The target was a HypC/HybG/HupF family hydrogenase formation chaperone from unclassified bacteria.

Target sequence: MCLAIPGQIKKINKDKAEVDFSGIRREISLILVTGAKVGDFVLAHAGIAIAKVDKKDAKEIIKMAGGL

Starting antibody Fv, with VH and VL each numbered sequentially: VH: EVQLVESGGGLVQPGGSLRLSCAASGFTSSLNQMNWVRQAPGKGLEWVSYIFLKSKIIYYADSVKGRFTISRDNAKNSLYLQMNSLRAEDTAVYYCARNTYRKTGKPAFKIIEYWGQGTLVTVSS VL: DIVMTQSPLSLPVTPGEPASISCRSSQSLLDIFGFSLLDWYLQKPGQSPQLLIYLASNRASGVPDRFSGSGSGTDFTLKISRVEAEDVGVYYCMQDILGITFGQGTRLEIK

All structures and binding changes were predicted computationally, and none was confirmed by measurement.

## Step 1

When VH Leu31→Arg/VL Phe33→Tyr was introduced into the starting parent sequence, predicted binding declined. VH Leu31 had rested against target Asp57, Glu60, Ile61 and Met64, whereas arginine kept only Glu60 and Met64. VL Phe33 had contacted target Leu3, Phe21, Ile24 and Arg26, whereas tyrosine kept only Ile24. The pose shifted, perhaps because the added polarity suited these patches poorly.

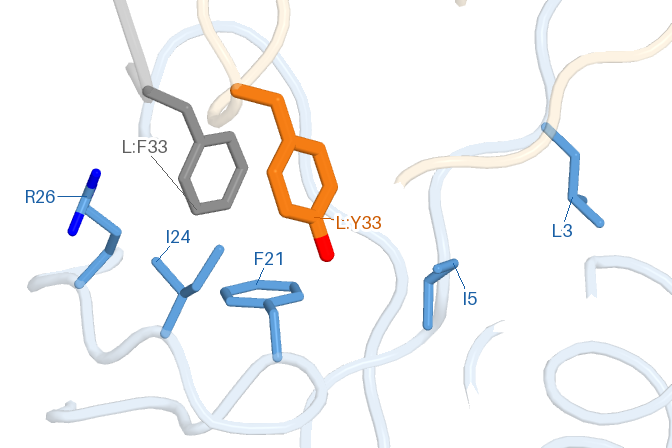
VL Phe33→Tyr is shown with the old side chain gray, the new one orange, and target Leu3, Phe21, Ile24 and Arg26 blue. Each close-up shows one of several predicted models, with close polar atoms joined by dashes; some don't hold up in repeat predictions, and the text doesn't count them.

## Step 2

VH Ser29→Thr/VH Phe52→Asn/VL Leu98→Tyr seemed strongly unfavorable to predicted binding. In the parent sequence, VH Ser29 met target Met64, VH Phe52 covered target Cys2 and Leu43, and VL Leu98 grazed target Met1 and His45. The variant could not be placed reliably, so the loss of aromatic packing was only a possible cause.

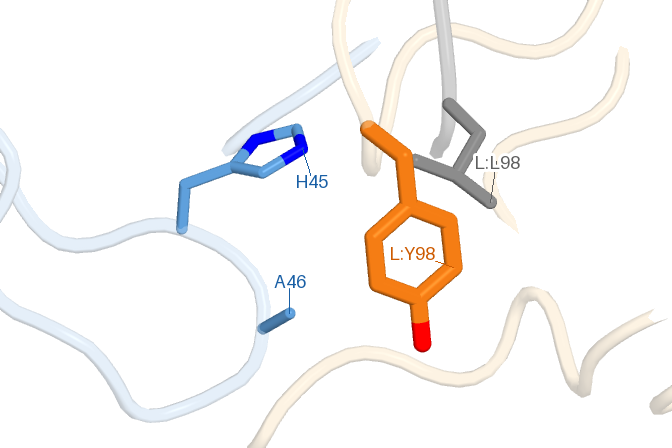
VL Leu98→Tyr is shown beside target His45 and Ala46.

## Step 3

The change was VH Tyr101→Arg/VL Phe33→Ser, and the modelled hold on the target was far looser. No dependable pose emerged. VH Tyr101 had lain against target Ala4, Ile61, Met64 and Ala65, so both mutations replaced rings in largely nonpolar surroundings with polar side chains, probably sacrificing packing.

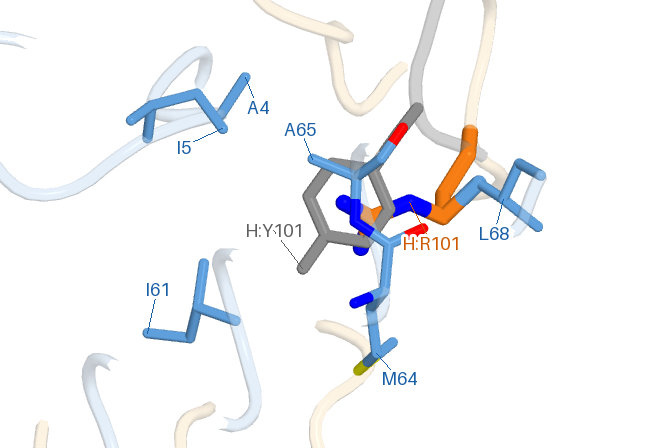
VH Tyr101→Arg is shown among target Ala4, Ile61, Met64 and Ala65.

## Step 4

In the VH Phe52→Pro/VH Leu53→Met/VH Ala108→Leu variant, predicted recognition was far poorer than in the parent sequence. VH Phe52 and Leu53 had shared target Leu43, and VH Ala108 had formed a backbone hydrogen bond with target Ala4. Proline may have distorted CDR-H2, but the complex was too uncertain to tell.

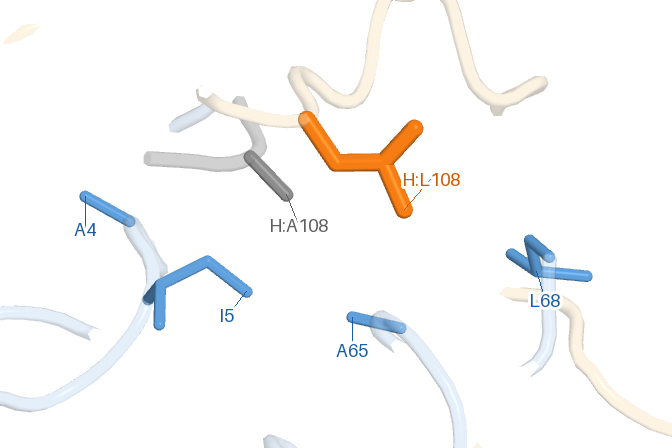
VH Ala108→Leu is shown near target Ala4, Ile5, Ala65 and Leu68.

## Step 5

The computed affinity conferred by VH Lys54→Arg/VH Tyr101→His/VL Ile32→Lys trailed that of the parent sequence. VH Arg54 preserved the salt bridge to target Asp57. VH His101 gained a hydrogen bond to the backbone of target Ala65 but lost Ile61. VL Lys32 reached the target's Glu27 backbone and Gly47 but stopped packing against Arg26. The new hydrogen bonds apparently did not repay the lost packing.

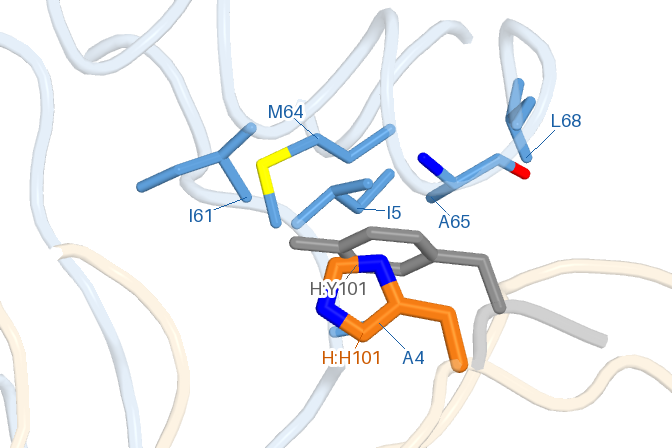
VH Tyr101→His is shown with target Ala4, Ile61, Met64 and Ala65.

## Step 6

When VH Ser29→Val/VH Phe52→Ile was introduced, predicted binding declined sharply. No trustworthy pose remained. Isoleucine is nonpolar too, so target Cys2 and Leu43 may have needed the flat ring of VH Phe52, although the valine could also have been responsible.

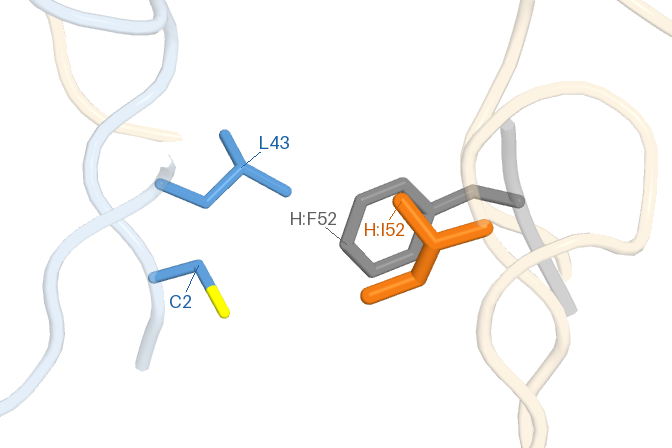
VH Phe52→Ile is shown beside target Cys2 and Leu43.

## Step 7

VH Lys103→Ser/VL Phe33→Glu appeared unfavorable to modelled binding. VH position 103 only brushed the target before and after. VL Glu33 formed a salt bridge with target Arg26 and kept Ile24 but lost Leu3 and Phe21, suggesting that nonpolar coverage mattered more than charge pairing.

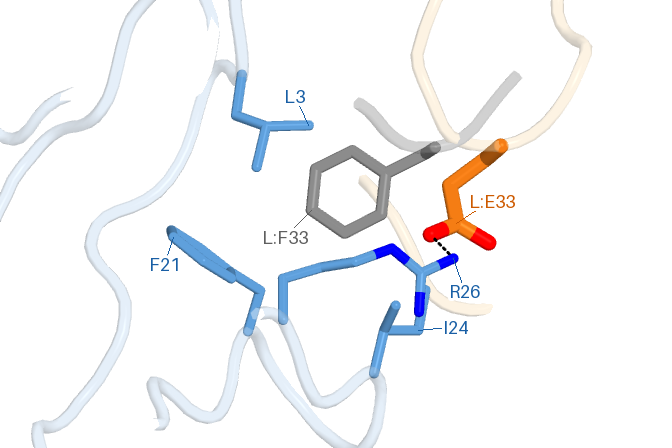
VL Phe33→Glu is shown among target Leu3, Phe21, Ile24 and Arg26.

## Step 8

With VH Leu31→Ile/VH Leu53→Ile/VL Phe33→Asp, the predicted hold was looser. VH Ile31 lost target Met64, while VH Ile53 added target Asp57 and Ile61. VL Asp33 paired with target Arg26 but gave up all the ring's packing, again a plausible cost. The backbone of VL Ile32 also lost its hydrogen bond to that arginine.

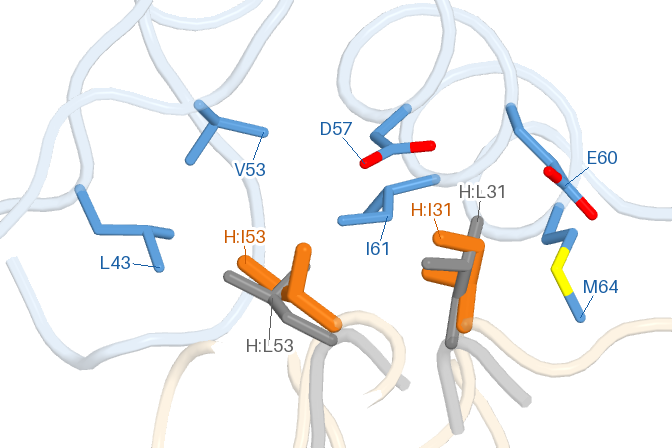
VH Leu31→Ile/VH Leu53→Ile is shown with target Leu43, Val53, Asp57, Glu60, Ile61 and Met64.

## Step 9

In the VH Tyr50→Leu/VL Asp31→Ile variant, computed recognition was poorer than in the parent sequence. VH Tyr50 had leaned on target Met1, which leucine scarcely reached, although VH Tyr59 picked up that contact. VL position 31 had no stable contact in either form, but nearby VL Phe33 lost target Arg26, possibly an indirect effect.

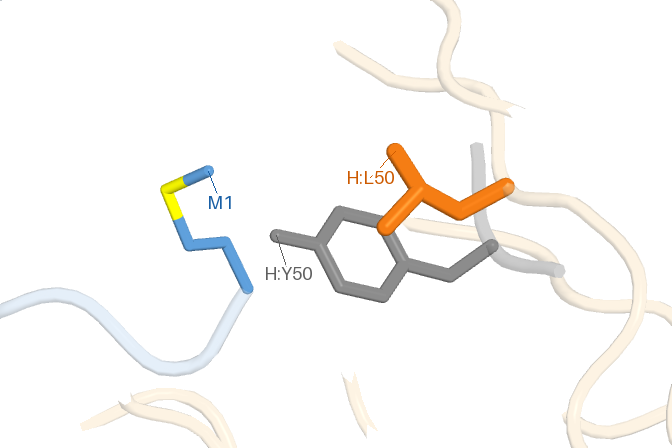
VH Tyr50→Leu is shown next to target Met1.

## Step 10

The expected affinity with VH Ala108→Tyr/VL Phe33→Leu fell below that of the parent sequence. VH Tyr108 kept the backbone bond to target Ala4 and added packing against Ile5. VL Leu33 held target Leu3 and Ile24 but not Phe21 or Arg26, suggesting that a smaller hydrophobe could not span the patch.

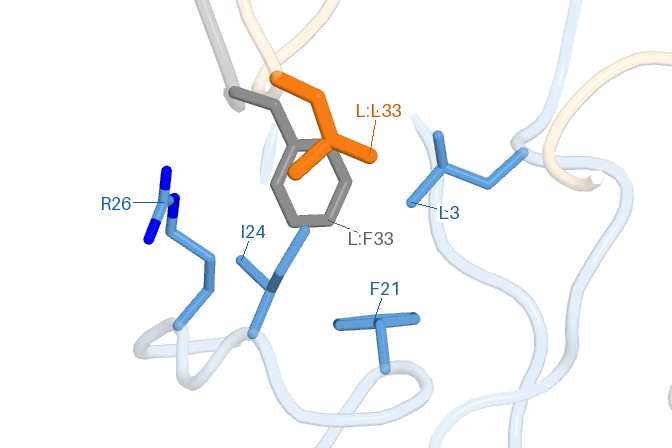
VL Phe33→Leu is shown with target Leu3, Phe21, Ile24 and Arg26.

## Step 11

When VH Tyr50→Asp/VH Lys110→Gln was introduced, predicted binding improved, and the variant became the parent sequence. VH Asp50 replaced packing against target Met1 with a hydrogen bond to its backbone, while VH Tyr59 took over the packing. VH Gln110 exchanged contact with target Ala4 for a backbone-to-backbone bond with Leu3. An acid and one less lysine plausibly suited the target's amino terminus, though neither mutation was tested alone.

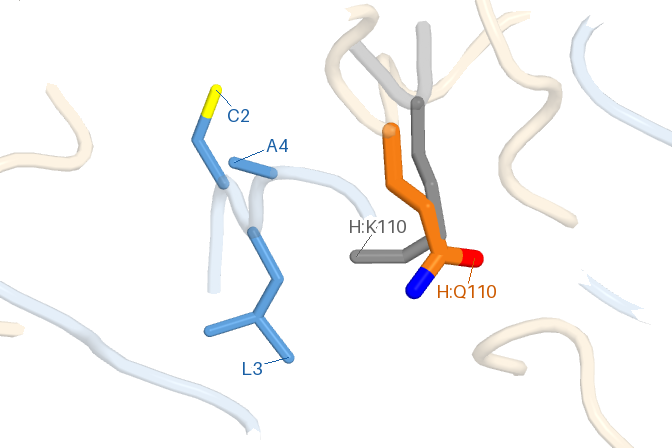
VH Lys110→Gln is shown alongside target Cys2, Leu3 and Ala4.

## Step 12

Placed in the new parent sequence, VH Phe52→Arg/VH Phe109→Val seemed unfavorable to predicted binding. VH Phe52 had covered target Leu3, Leu43 and Ile50, and VH Phe109 had lain along target Cys2, Leu3 and Ala4. Both replacements made only glancing contact, which probably left this nonpolar surface poorly covered.

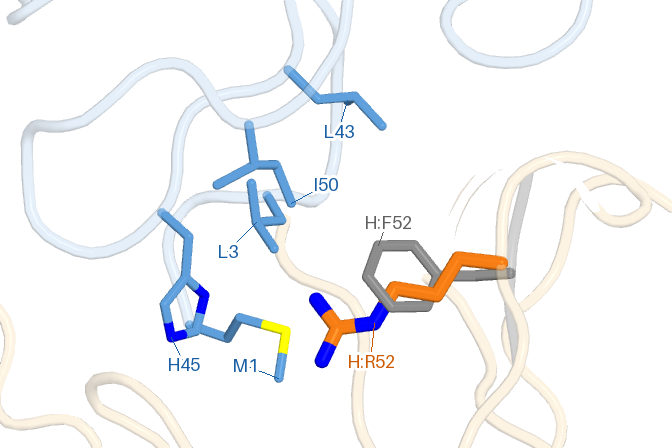
VH Phe52→Arg is shown near target Leu3, Leu43 and Ile50.

## Step 13

The change was VH Lys103→Arg/VL Leu37→Ser/VL Leu55→Lys, and the modelled hold was tighter, so all three were carried forward. VH position 103 and VL position 55 stayed at the fringe, and VL Ser37 gave up most of leucine's contact with target Cys2. VL Asp96 gained a backbone bond with that cysteine, but it and VH Asp50 lost their bonds to target Met1. These contacts did not clearly explain the gain.

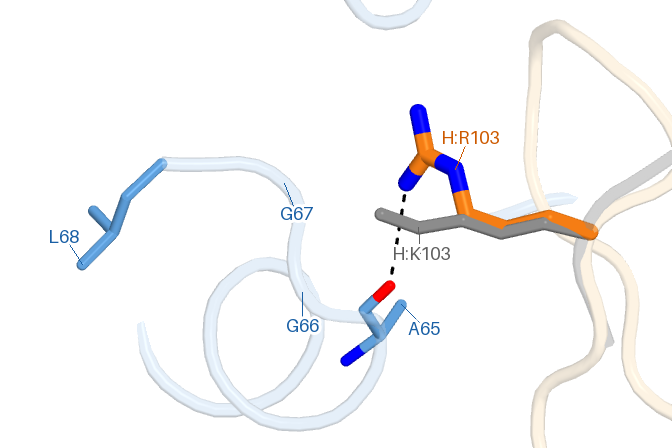
VH Lys103→Arg is shown beside target Ala65, Gly66, Gly67 and Leu68.

## Step 14

In the VL Ser36→Lys/VL Asp96→Lys variant, predicted recognition improved, making it the parent sequence. VL position 36 made no lasting contact before or after. VL Lys96 still touched target Cys2 but lost the backbone bond to it and the packing against Met1. Meanwhile, VH Gln33, Asp50 and Asn99 gained hydrogen bonds to the target's Met1 backbone. Removing a competing acid may have let the terminus settle against VH.

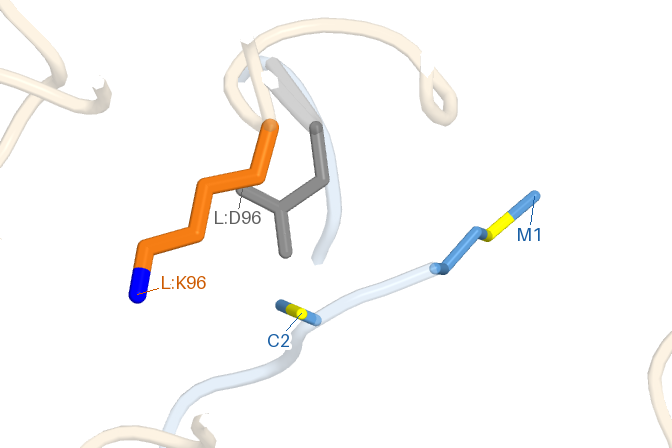
VL Asp96→Lys is shown with target Met1 and Cys2.

## Step 15

The computed affinity conferred by VL Ile32→Phe/VL Leu98→Phe trailed that of the parent sequence. VL Phe32 added target Ile28 and Ala46 but lost the hydrogen bond to Arg26, and VL Phe98 pressed more fully against target His45. VH Asn99 and Gln110 lost bonds to target Met1 and Leu3, respectively, so the extra bulk may have disturbed the terminus.

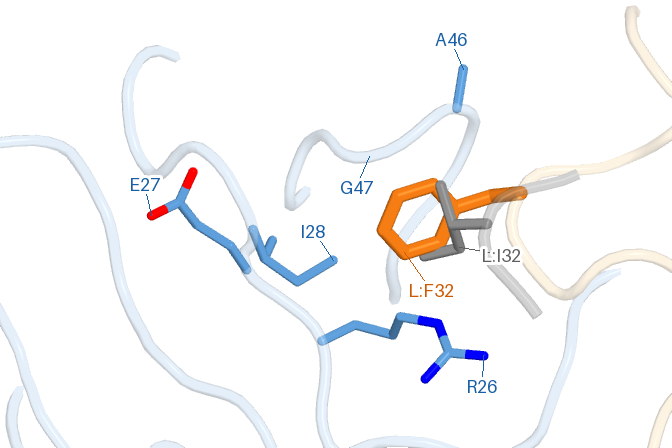
VL Ile32→Phe is shown among target Arg26, Ile28, Ala46 and Gly47.

## What the predictions favored

The best design came from step 14 and was predicted to bind far better than the start. It carried VH Tyr50→Asp/Lys103→Arg/Lys110→Gln and VL Ser36→Lys/Leu37→Ser/Leu55→Lys/Asp96→Lys.

Final sequence: VH: EVQLVESGGGLVQPGGSLRLSCAASGFTSSLNQMNWVRQAPGKGLEWVSDIFLKSKIIYYADSVKGRFTISRDNAKNSLYLQMNSLRAEDTAVYYCARNTYRRTGKPAFQIIEYWGQGTLVTVSS VL: DIVMTQSPLSLPVTPGEPASISCRSSQSLLDIFGFKSLDWYLQKPGQSPQLLIYKASNRASGVPDRFSGSGSGTDFTLKISRVEAEDVGVYYCMQKILGITFGQGTRLEIK

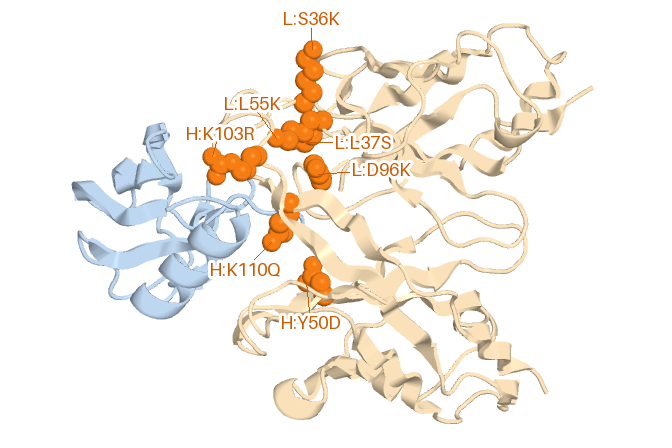
The final complex is shown with the target pale blue, the binder pale orange and the mutated side chains as orange spheres.

The predictions favored polar partners for the target's amino-terminal backbone: VH Gln33, Asp50 and Asn99 at Met1, and VH Gln110 at Leu3. Around these they favored aromatic rings, with VH Phe52 on target Leu3 and Leu43, VH Phe109 along target Cys2 to Ala4, VH Tyr101 on target Ile61 and Ala65, and VL Phe33 on target Phe21, Ile24 and Arg26. Aliphatic VH Leu31 and VL Ile32 covered the target's helix and Arg26, respectively.

Because mutations always came in groups, individual preferences remained inferences. The predictions argued against replacing those four rings, trading their packing for salt bridges or hydrogen bonds, and enlarging VL positions 32 and 98 together.